Designing a minibinder against the toxin RelE

This site on RelE, an addiction module toxin from Bacillota, posed a problem of mixed chemistry. Leucines, valines and a phenylalanine lay among positively charged arginines, so a binder had to cover a nonpolar surface while accommodating charges that prefer water or an acidic partner.

The target sequence was: MSEVLPPNVWFFPDARADLGRLDRSQRVLVLRAIVKIARAPDQVGKPLGHLAGLNLAGFRSVYVDRKRIRIVWKVAETGVVQVAVIAAVAEREGLVVYRTAAQRREAIDAWIQKRIESSG

The starting binder, 64 residues long, was: SIAAQIFEERTLDKMEKIDKKFDKRVQKVKKDDKFSEKEKEKKIEKINAKLVAILLYLLHLILA

A model of the two together, with the target as the first chain:
Amino acid sequence: MSEVLPPNVWFFPDARADLGRLDRSQRVLVLRAIVKIARAPDQVGKPLGHLAGLNLAGFRSVYVDRKRIRIVWKVAETGVVQVAVIAAVAEREGLVVYRTAAQRREAIDAWIQKRIESSG
Amino acid sequence: SIAAQIFEERTLDKMEKIDKKFDKRVQKVKKDDKFSEKEKEKKIEKINAKLVAILLYLLHLILA
């Protein structure tokens, strides 16, 4: 089933499901932050690297809702525009969101590559 | 532009109102004693999937 996605932000399917699990008040705040992320995906938040044995290189993160929620995304270069590819969204609970993003990394990279190759 | 900022804010407000309506549907399922916890989880998942589809469509309108 195909979904309409904004051209400069993509949701990895698991991250789309993450969004559905949030409380209502948190989801609205996340969407407001995603608008800001989409407009400057390589400037908003902070770049991640290797953290606690996790390979998060290429990901960025930002906190929302008074640091209660963390959004993790990857910047994809499509040749013309930068795209914010949302990798994981969840309440802050230690390193859970980071561990989730790291576990999704290979699938996200393959998914991004396939979408770039299919564009046109 | 001021017009684009007004459209964005109105659309975000619309997202919040839609989310509130879907939350009421979720709460009704949670309180309905005729469903098992497994049935409630499936129903809530479907409600949230529909909500997310609508919200992402509206997000596209803001970013277009």
């Amino acid at each position: 089933m195909s979904e309409v996605l904004p051209p400069n932000v993509w949701f990895f399917p698991d991250a789309r499901a993450d969004l559905g699990r949030l409380d209502r008040s948190q989801r609205v705040l996340v969407l407001r932050a995603i608008v800001k992320i989409a407009r400057a995906p390589d400037q908003v938040g902070k770049p991640l690297g290797h953290l606690a044995g996790l390979n998060l290189a290429g990901f960025r993160s930002v906190y929302v809702d008074r640091k209660r929620i963390r959004i993790v995304w990857k910047v994809a270069e499509t040749g013309v525009v930068q795209v914010a590819v949302i990798a994981a969204v969840a309440e802050r609970e230690g390193l859970v969101v980071y561990r989730t993003a790291a576990q999704r990394r290979e699938a996200i990279d393959a998914w991004i590559q396939k979408r770039i190759e299919s564009s046109g | 532009s001021i017009a684009a900022q007004i459209f964005e804010e109105r659309t975000l407000d619309k997202m919040e109102k839609i989310d509130k309506k879907f939350d009421k549907r979720v709460q009704k399922v949670k309180k309905d004693d005729k469903f098992s916890e497994k049935e409630k989880e499936k129903k809530i998942e479907k409600i949230n999937a529909k909500l997310v589809a609508i919200l992402l469509y509206l997000l596209h309108l803001i970013l277009a």

All structures here were computed, and each outcome reflects a prediction about the interface, not a measured affinity.

The binder initially met the target with two helices. Helix 1 offered acidic residues to the target's R24, R27, R32 and R39. Helix 2 laid mostly nonpolar side chains against the target's N-terminal segment, F11 in a strand, and helical residues from R16 to A38. A script chose the substitutions, and each design was compared with its parent, the best design up to that point.

Design 1. E45D shortened an acidic side chain in binder helix 2 that made no consistent contact with the target. For this variant, predicted binding was on par with the parent's. D45 also stayed clear of the target, so the swap presumably preserved the charge without affecting anything at the interface. The starting design remained the parent.

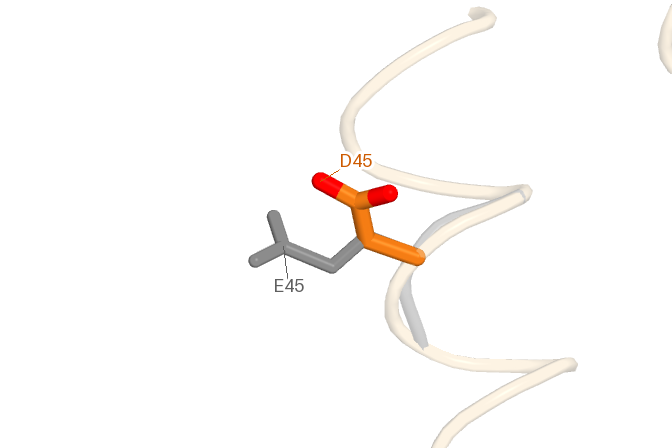
E45D is shown with the old side chain in gray and the new one in orange, with no target residue (blue in these close-ups) near enough to be drawn. Each close-up shows one of several predicted models, with close polar atoms joined by dashes; a bond that most other predictions lack is treated as absent in the text.

Design 2. L51Y put a large aromatic side chain in helix 2, where leucine had only grazed the target's R27. Applied to the parent, it was predicted to be binding-neutral, and it was not kept. Y51 found no lasting partner. The binder's F22 reached R27 as L55 let go of it, while binder D19 met target V28 and binder L59 met target F11. These rearrangements apparently added up to no advantage.

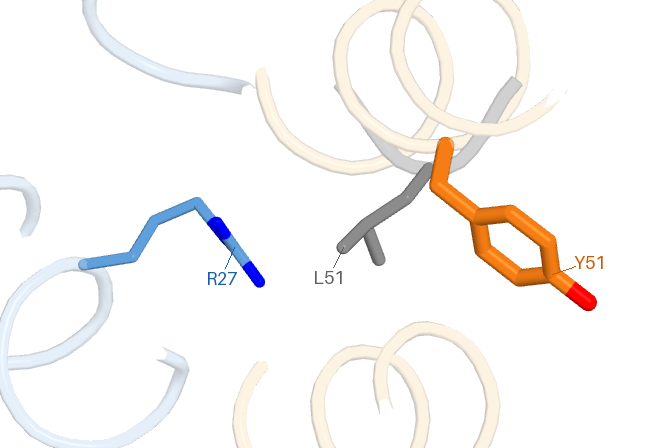
L51Y is shown beside the target's R27.

Design 3. L63A trimmed a leucine at the end of helix 2 that had rested against the target's P6, V35 and A38. With this substitution, the binder was expected to bind less avidly, so the parent stood. A63 only brushed target N8 and A38, and the binder's L59 shifted from P6 to I34. A methyl group was probably too short to cover the nonpolar patch that leucine had spanned.

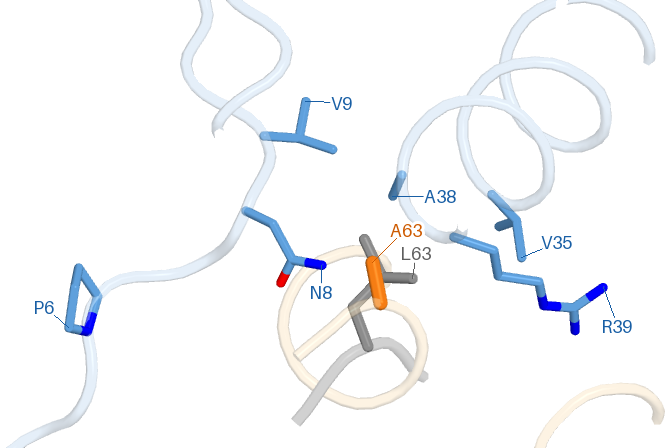
L63A is shown with the target's P6, N8, V35 and A38 among the surrounding residues.

Design 4. L59A made the same truncation one turn earlier, where leucine had leaned on the target's P6. The change seemed to hurt predicted binding badly and was discarded. A59 hardly reached P6, and the distant salt bridge between binder D23 and target R24 disappeared. Position 59 sat near several nonpolar target side chains, so alanine may have left a gap that this parent could not make up for.

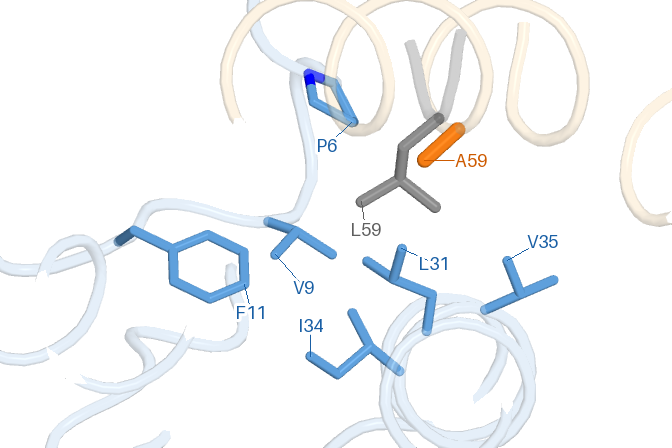
L59A is shown among the target's P6, V9, F11, L31, I34 and V35.

Design 5. E9Q neutralized a helix 1 glutamate that had formed a salt bridge with the target's R32. We would have expected this variant to bind about as well as the parent, which stayed in place. Q9 kept just a faint contact with R32, and the binder also lost its D23 bridge to R24 and its L59 contact with P6. Exposed salt bridges often contribute little because water competes for both partners, which may explain the tolerance.

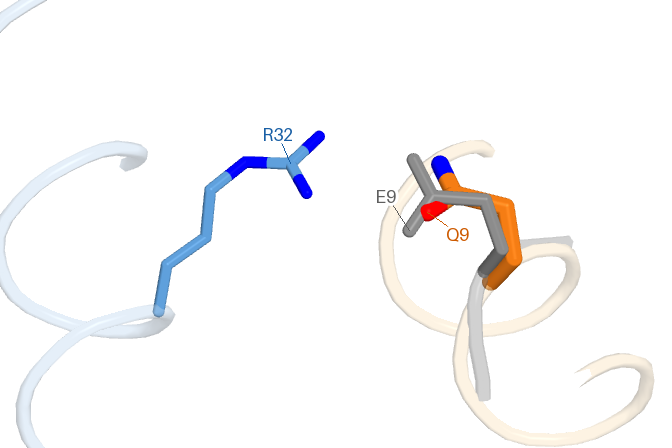
E9Q is shown beside the target's R32.

Design 6. L55V shortened a helix 2 leucine that had lain against the target's R27 and L31. The substitution was modelled as neutral for binding and was not carried forward. V55 held on to L31 but no longer reached R27, while the binder's L56 picked up target L19. A smaller nonpolar side chain appeared sufficient here, perhaps because it still covered L31.

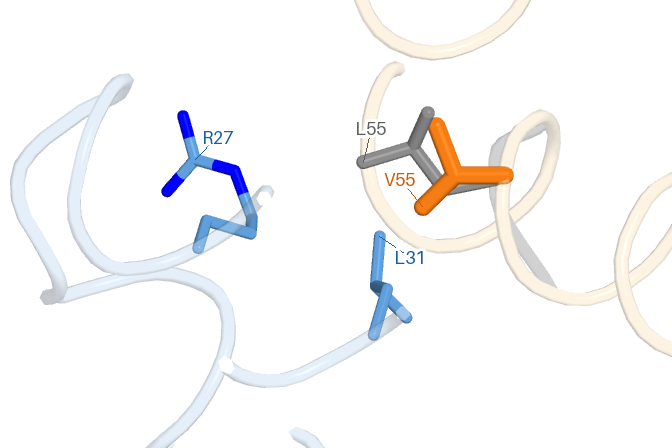
L55V is shown with the target's R27 and L31.

Design 7. L59I moved the branch point of the binder leucine that had contacted target P6. With isoleucine there, the binder was predicted to bind much as before, and the parent was retained. I59 settled against the target's L31, as did the binder's M15. Binder H60 lost L5, L63 lost P6, and D23 lost its bridge to R24. Unlike alanine, isoleucine kept the nonpolar bulk, which plausibly let it trade one partner for another.

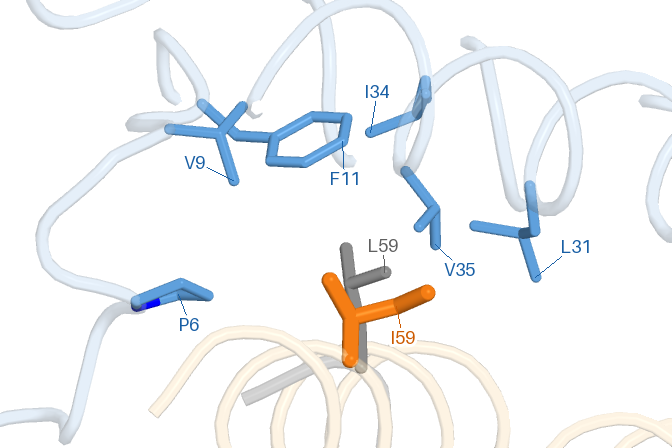
L59I is shown near the target's P6, F11, L31 and V35.

Design 8. L56Q introduced a polar amide in helix 2, where leucine had nestled against the target's F11 and R16. In the prediction, the change seemed to do severe harm, and it was dropped. Q56 retained F11 but lost R16. The binder's L59 moved from P6 to F11, H60 left V4, and the D23 bridge to R24 broke. Glutamine likely paid for shedding water beside an aromatic ring without gaining a hydrogen bond to the target in return.

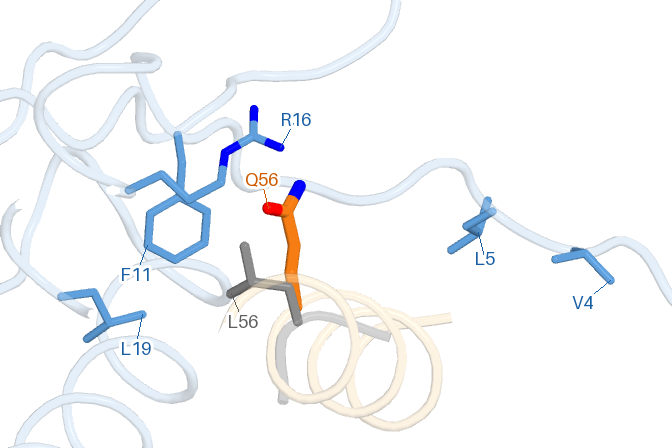
L56Q is shown with the target's F11, R16 and L19 among its neighbors.

Design 9. A53P placed proline within helix 2, replacing an alanine that had lightly touched the target's E3 and R16. Binding was expected to be weaker than the parent's, so the substitution was set aside. P53 made no dependable target contact. The binder's L63 gained V9, but K20 lost R24 and L59 lost P6. Proline cannot donate a backbone hydrogen bond, so the likely cost was distortion of the helix carrying most of the nonpolar contacts.

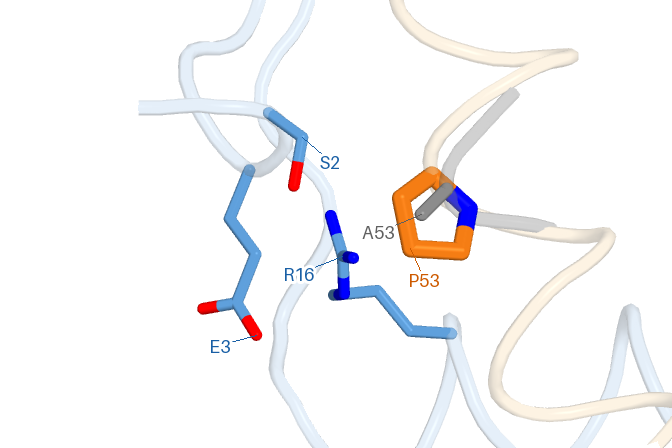
A53P is shown near the target's S2, E3 and R16.

Design 10. L56I exchanged the binder leucine lying against target F11 and R16 for its beta-branched isomer. Applied to the parent, it favored binding in the prediction, and this design became the new parent. I56 kept the same partners, but the end of the helix engaged differently. Binder H60 left V4 and L5 and hydrogen-bonded to the backbone of target V9, L63 also reached V9, and L59 moved from P6 to F11. Taken with L56Q, this suggested that position 56 needed a nonpolar side chain, and that isoleucine's shape seated the helix better against the target's strand.

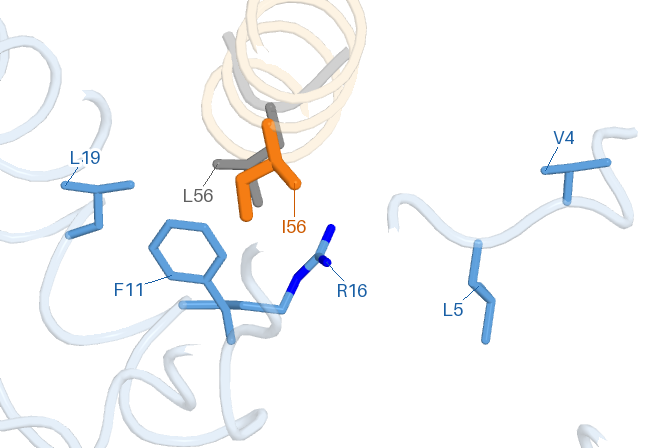
L56I is shown with the target's V4, L5, F11, R16 and L19.

Design 11. I62E put a charge near the end of helix 2, where isoleucine had covered the target's V35. With it, the binder was predicted to bind less avidly, and the L56I parent was kept. E62 formed a salt bridge with target R39 but gave up V35, while binder E8 gained V35 and binder L12 gained L31. An exposed ion pair was apparently poor compensation for the isoleucine's nonpolar contact.

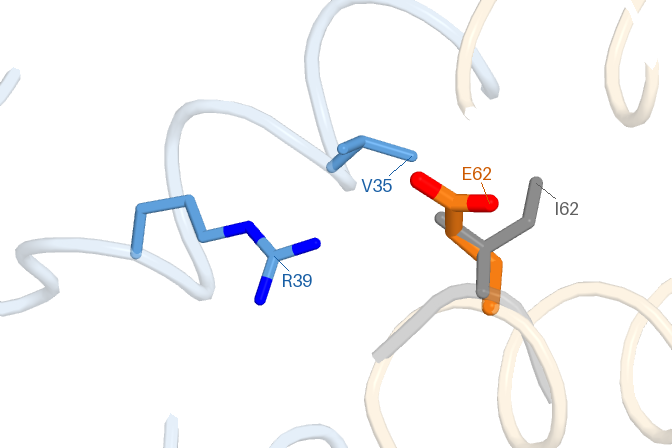
I62E is shown with the target's V35 and R39.

Design 12. E8L replaced the helix 1 glutamate paired with the target's R39 with a nonpolar residue. The change seemed to do nothing to predicted binding and was not adopted. L8 lay against target V35 instead, while the binder's L63 lost V35 and L59 gained I34. The leucine may simply have taken over surface that was already covered, for no net gain.

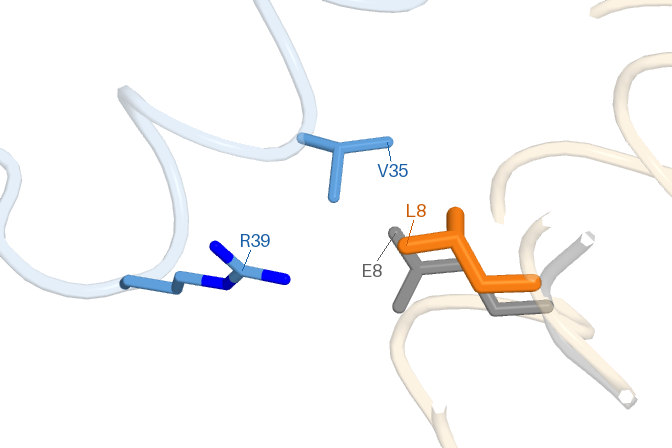
E8L is shown with the target's V35 and R39.

Design 13. L12F enlarged a helix 1 leucine that had rested on the target's R32. For this variant, computed binding was stronger than the parent's, and it became the new parent, carrying L56I + L12F. F12 kept R32 and extended across target V28, L31 and V35. Elsewhere, binder L59 gained L31, L51 gained R27, and D23 came to lie against R24. The broad ring probably covered a nonpolar stretch of the target helix that leucine had left underused.

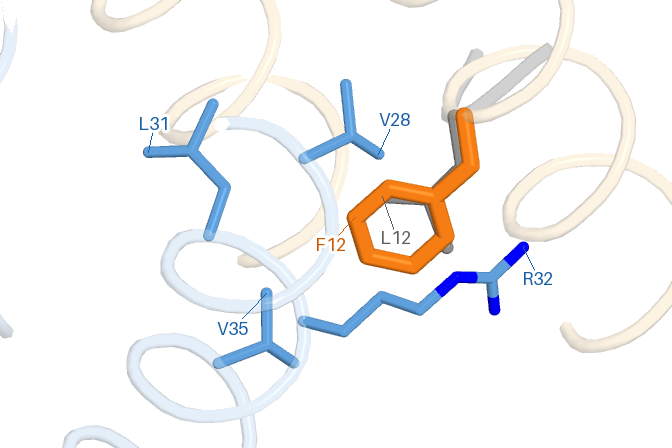
L12F is shown against the target's V28, L31, R32 and V35.

Design 14. K20P put proline into helix 1, at a lysine that by then only skimmed the target's R24. The substitution was predicted to disfavor binding and was rejected. P20 actually made fuller contact with R24, although the binder's L59 lost target L31. The local contacts did not explain the decline; as with A53P, a disturbed helix was the plausible cause.

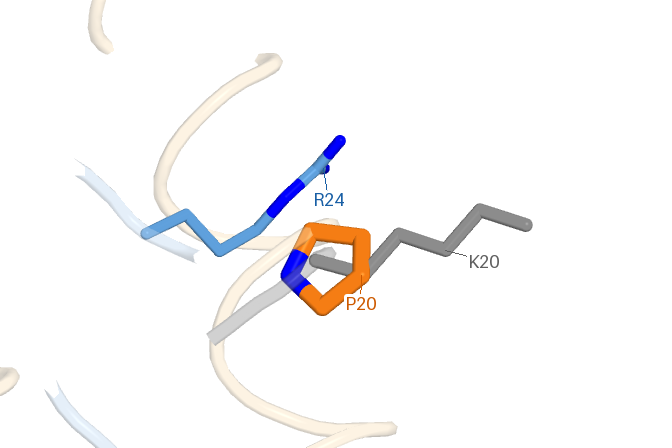
K20P is shown beside the target's R24.

Design 15. L59A was tried on the L56I + L12F parent, in which the binder's leucine contacted target F11, L31 and V35. This time the binder was expected to bind just as before, and the parent was unchanged. A59 scarcely touched V35, but the binder's M15 gained V28 and L31. The same substitution had been very costly in design 4. Better packing around I56 and F12, helped by M15, may have made the leucine dispensable, although the two inherited substitutions could not be credited separately.

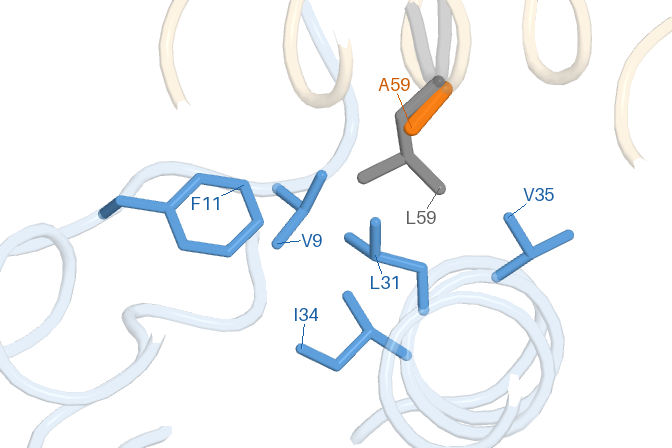
L59A is shown among the target's V9, F11, L31, I34 and V35.

Design 16. D23N removed the charge from a helix 1 aspartate that lay against the target's R24. The change seemed to leave modelled binding where it was, and it was not kept. N23 made the same contact. The starting design's salt bridge was already absent in this parent, so a neutral residue of similar shape presumably served equally well.

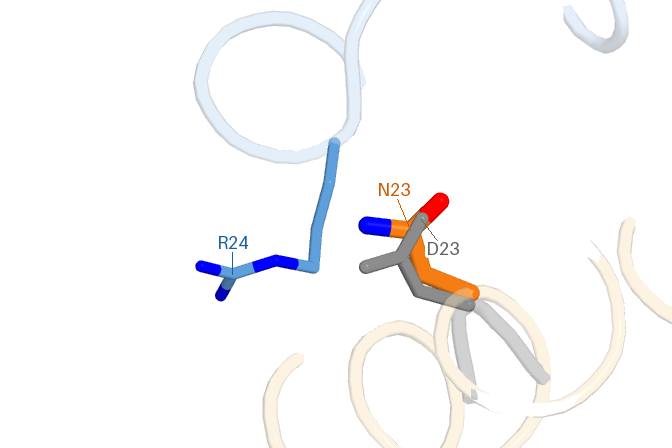
D23N is shown beside the target's R24.

Design 17. E8D shortened the binder glutamate that formed a salt bridge with target R39. Predicted binding matched that of the parent, which was retained. D8 preserved the bridge, probably because the flexible arginine could adjust. Since leucine had also been tolerated, position 8 appeared undemanding in both length and charge.

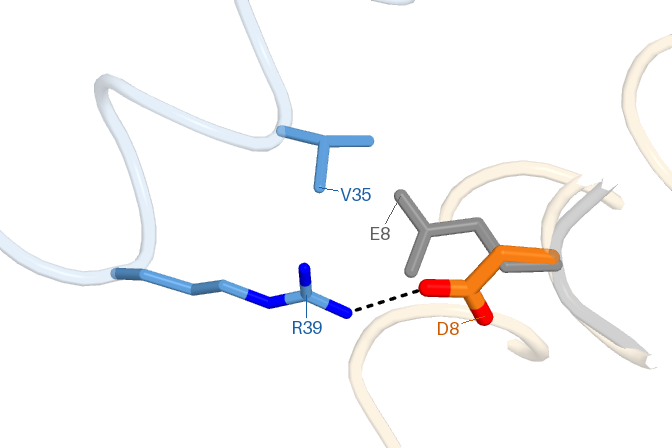
E8D is shown with the target's V35 and R39.

Design 18. E9N replaced the binder glutamate paired with target R32 with a shorter, neutral amide. It was computed to be binding-neutral and was not taken up. N9 had only marginal contact with R32. Together with E9Q on the starting design, this suggested that the salt bridge contributed little.

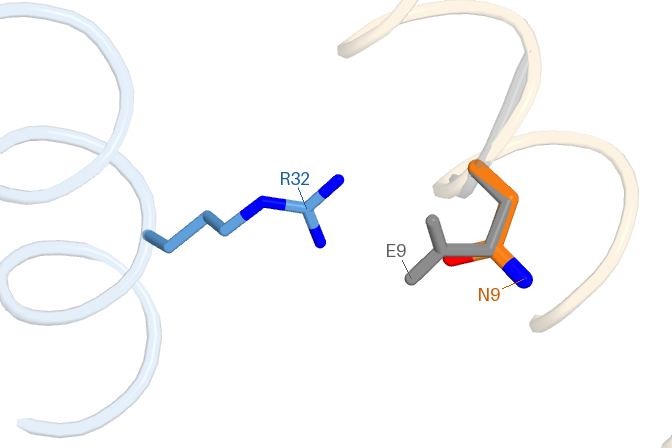
E9N is shown beside the target's R32.

The best design overall was design 13, carrying L12F + L56I, and it was predicted to bind far better than the starting binder, with a confidently modelled interface.

Its sequence was: SIAAQIFEERTFDKMEKIDKKFDKRVQKVKKDDKFSEKEKEKKIEKINAKLVAILIYLLHLILA

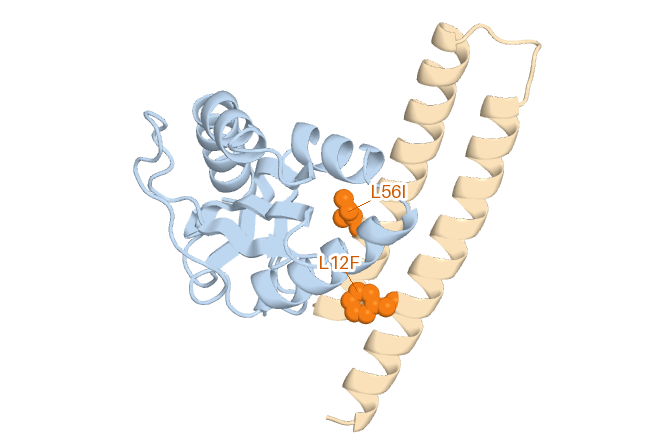
The whole final complex is shown with the target in pale blue, the binder in pale orange, and the side chains that differ from the start as orange spheres.

The predictions favored a binder that covered this target's nonpolar surface with well-fitted side chains. Binder position 12 did better with an aromatic ring spanning target V28, L31, R32 and V35. Position 56 called for a nonpolar residue against F11 and R16, with isoleucine the best of those tried. Positions 62 and 63 favored sizable aliphatic side chains over V35, with L63 also reaching A38. Position 55 accepted leucine or valine against L31. Bulk at position 59 mattered greatly in the starting design but little once F12 and I56 were present.

The acidic residues at binder positions 8, 9 and 23 could each lose their charge without a predicted penalty, though they were never neutralized together. Other contacts, including binder D19 with target R27 and binder N48 with the backbone of target G20, went untested. The predictions argued against a polar amide at 56, a charge at 62 even when it made a salt bridge, alanine at 63, and proline within either helix.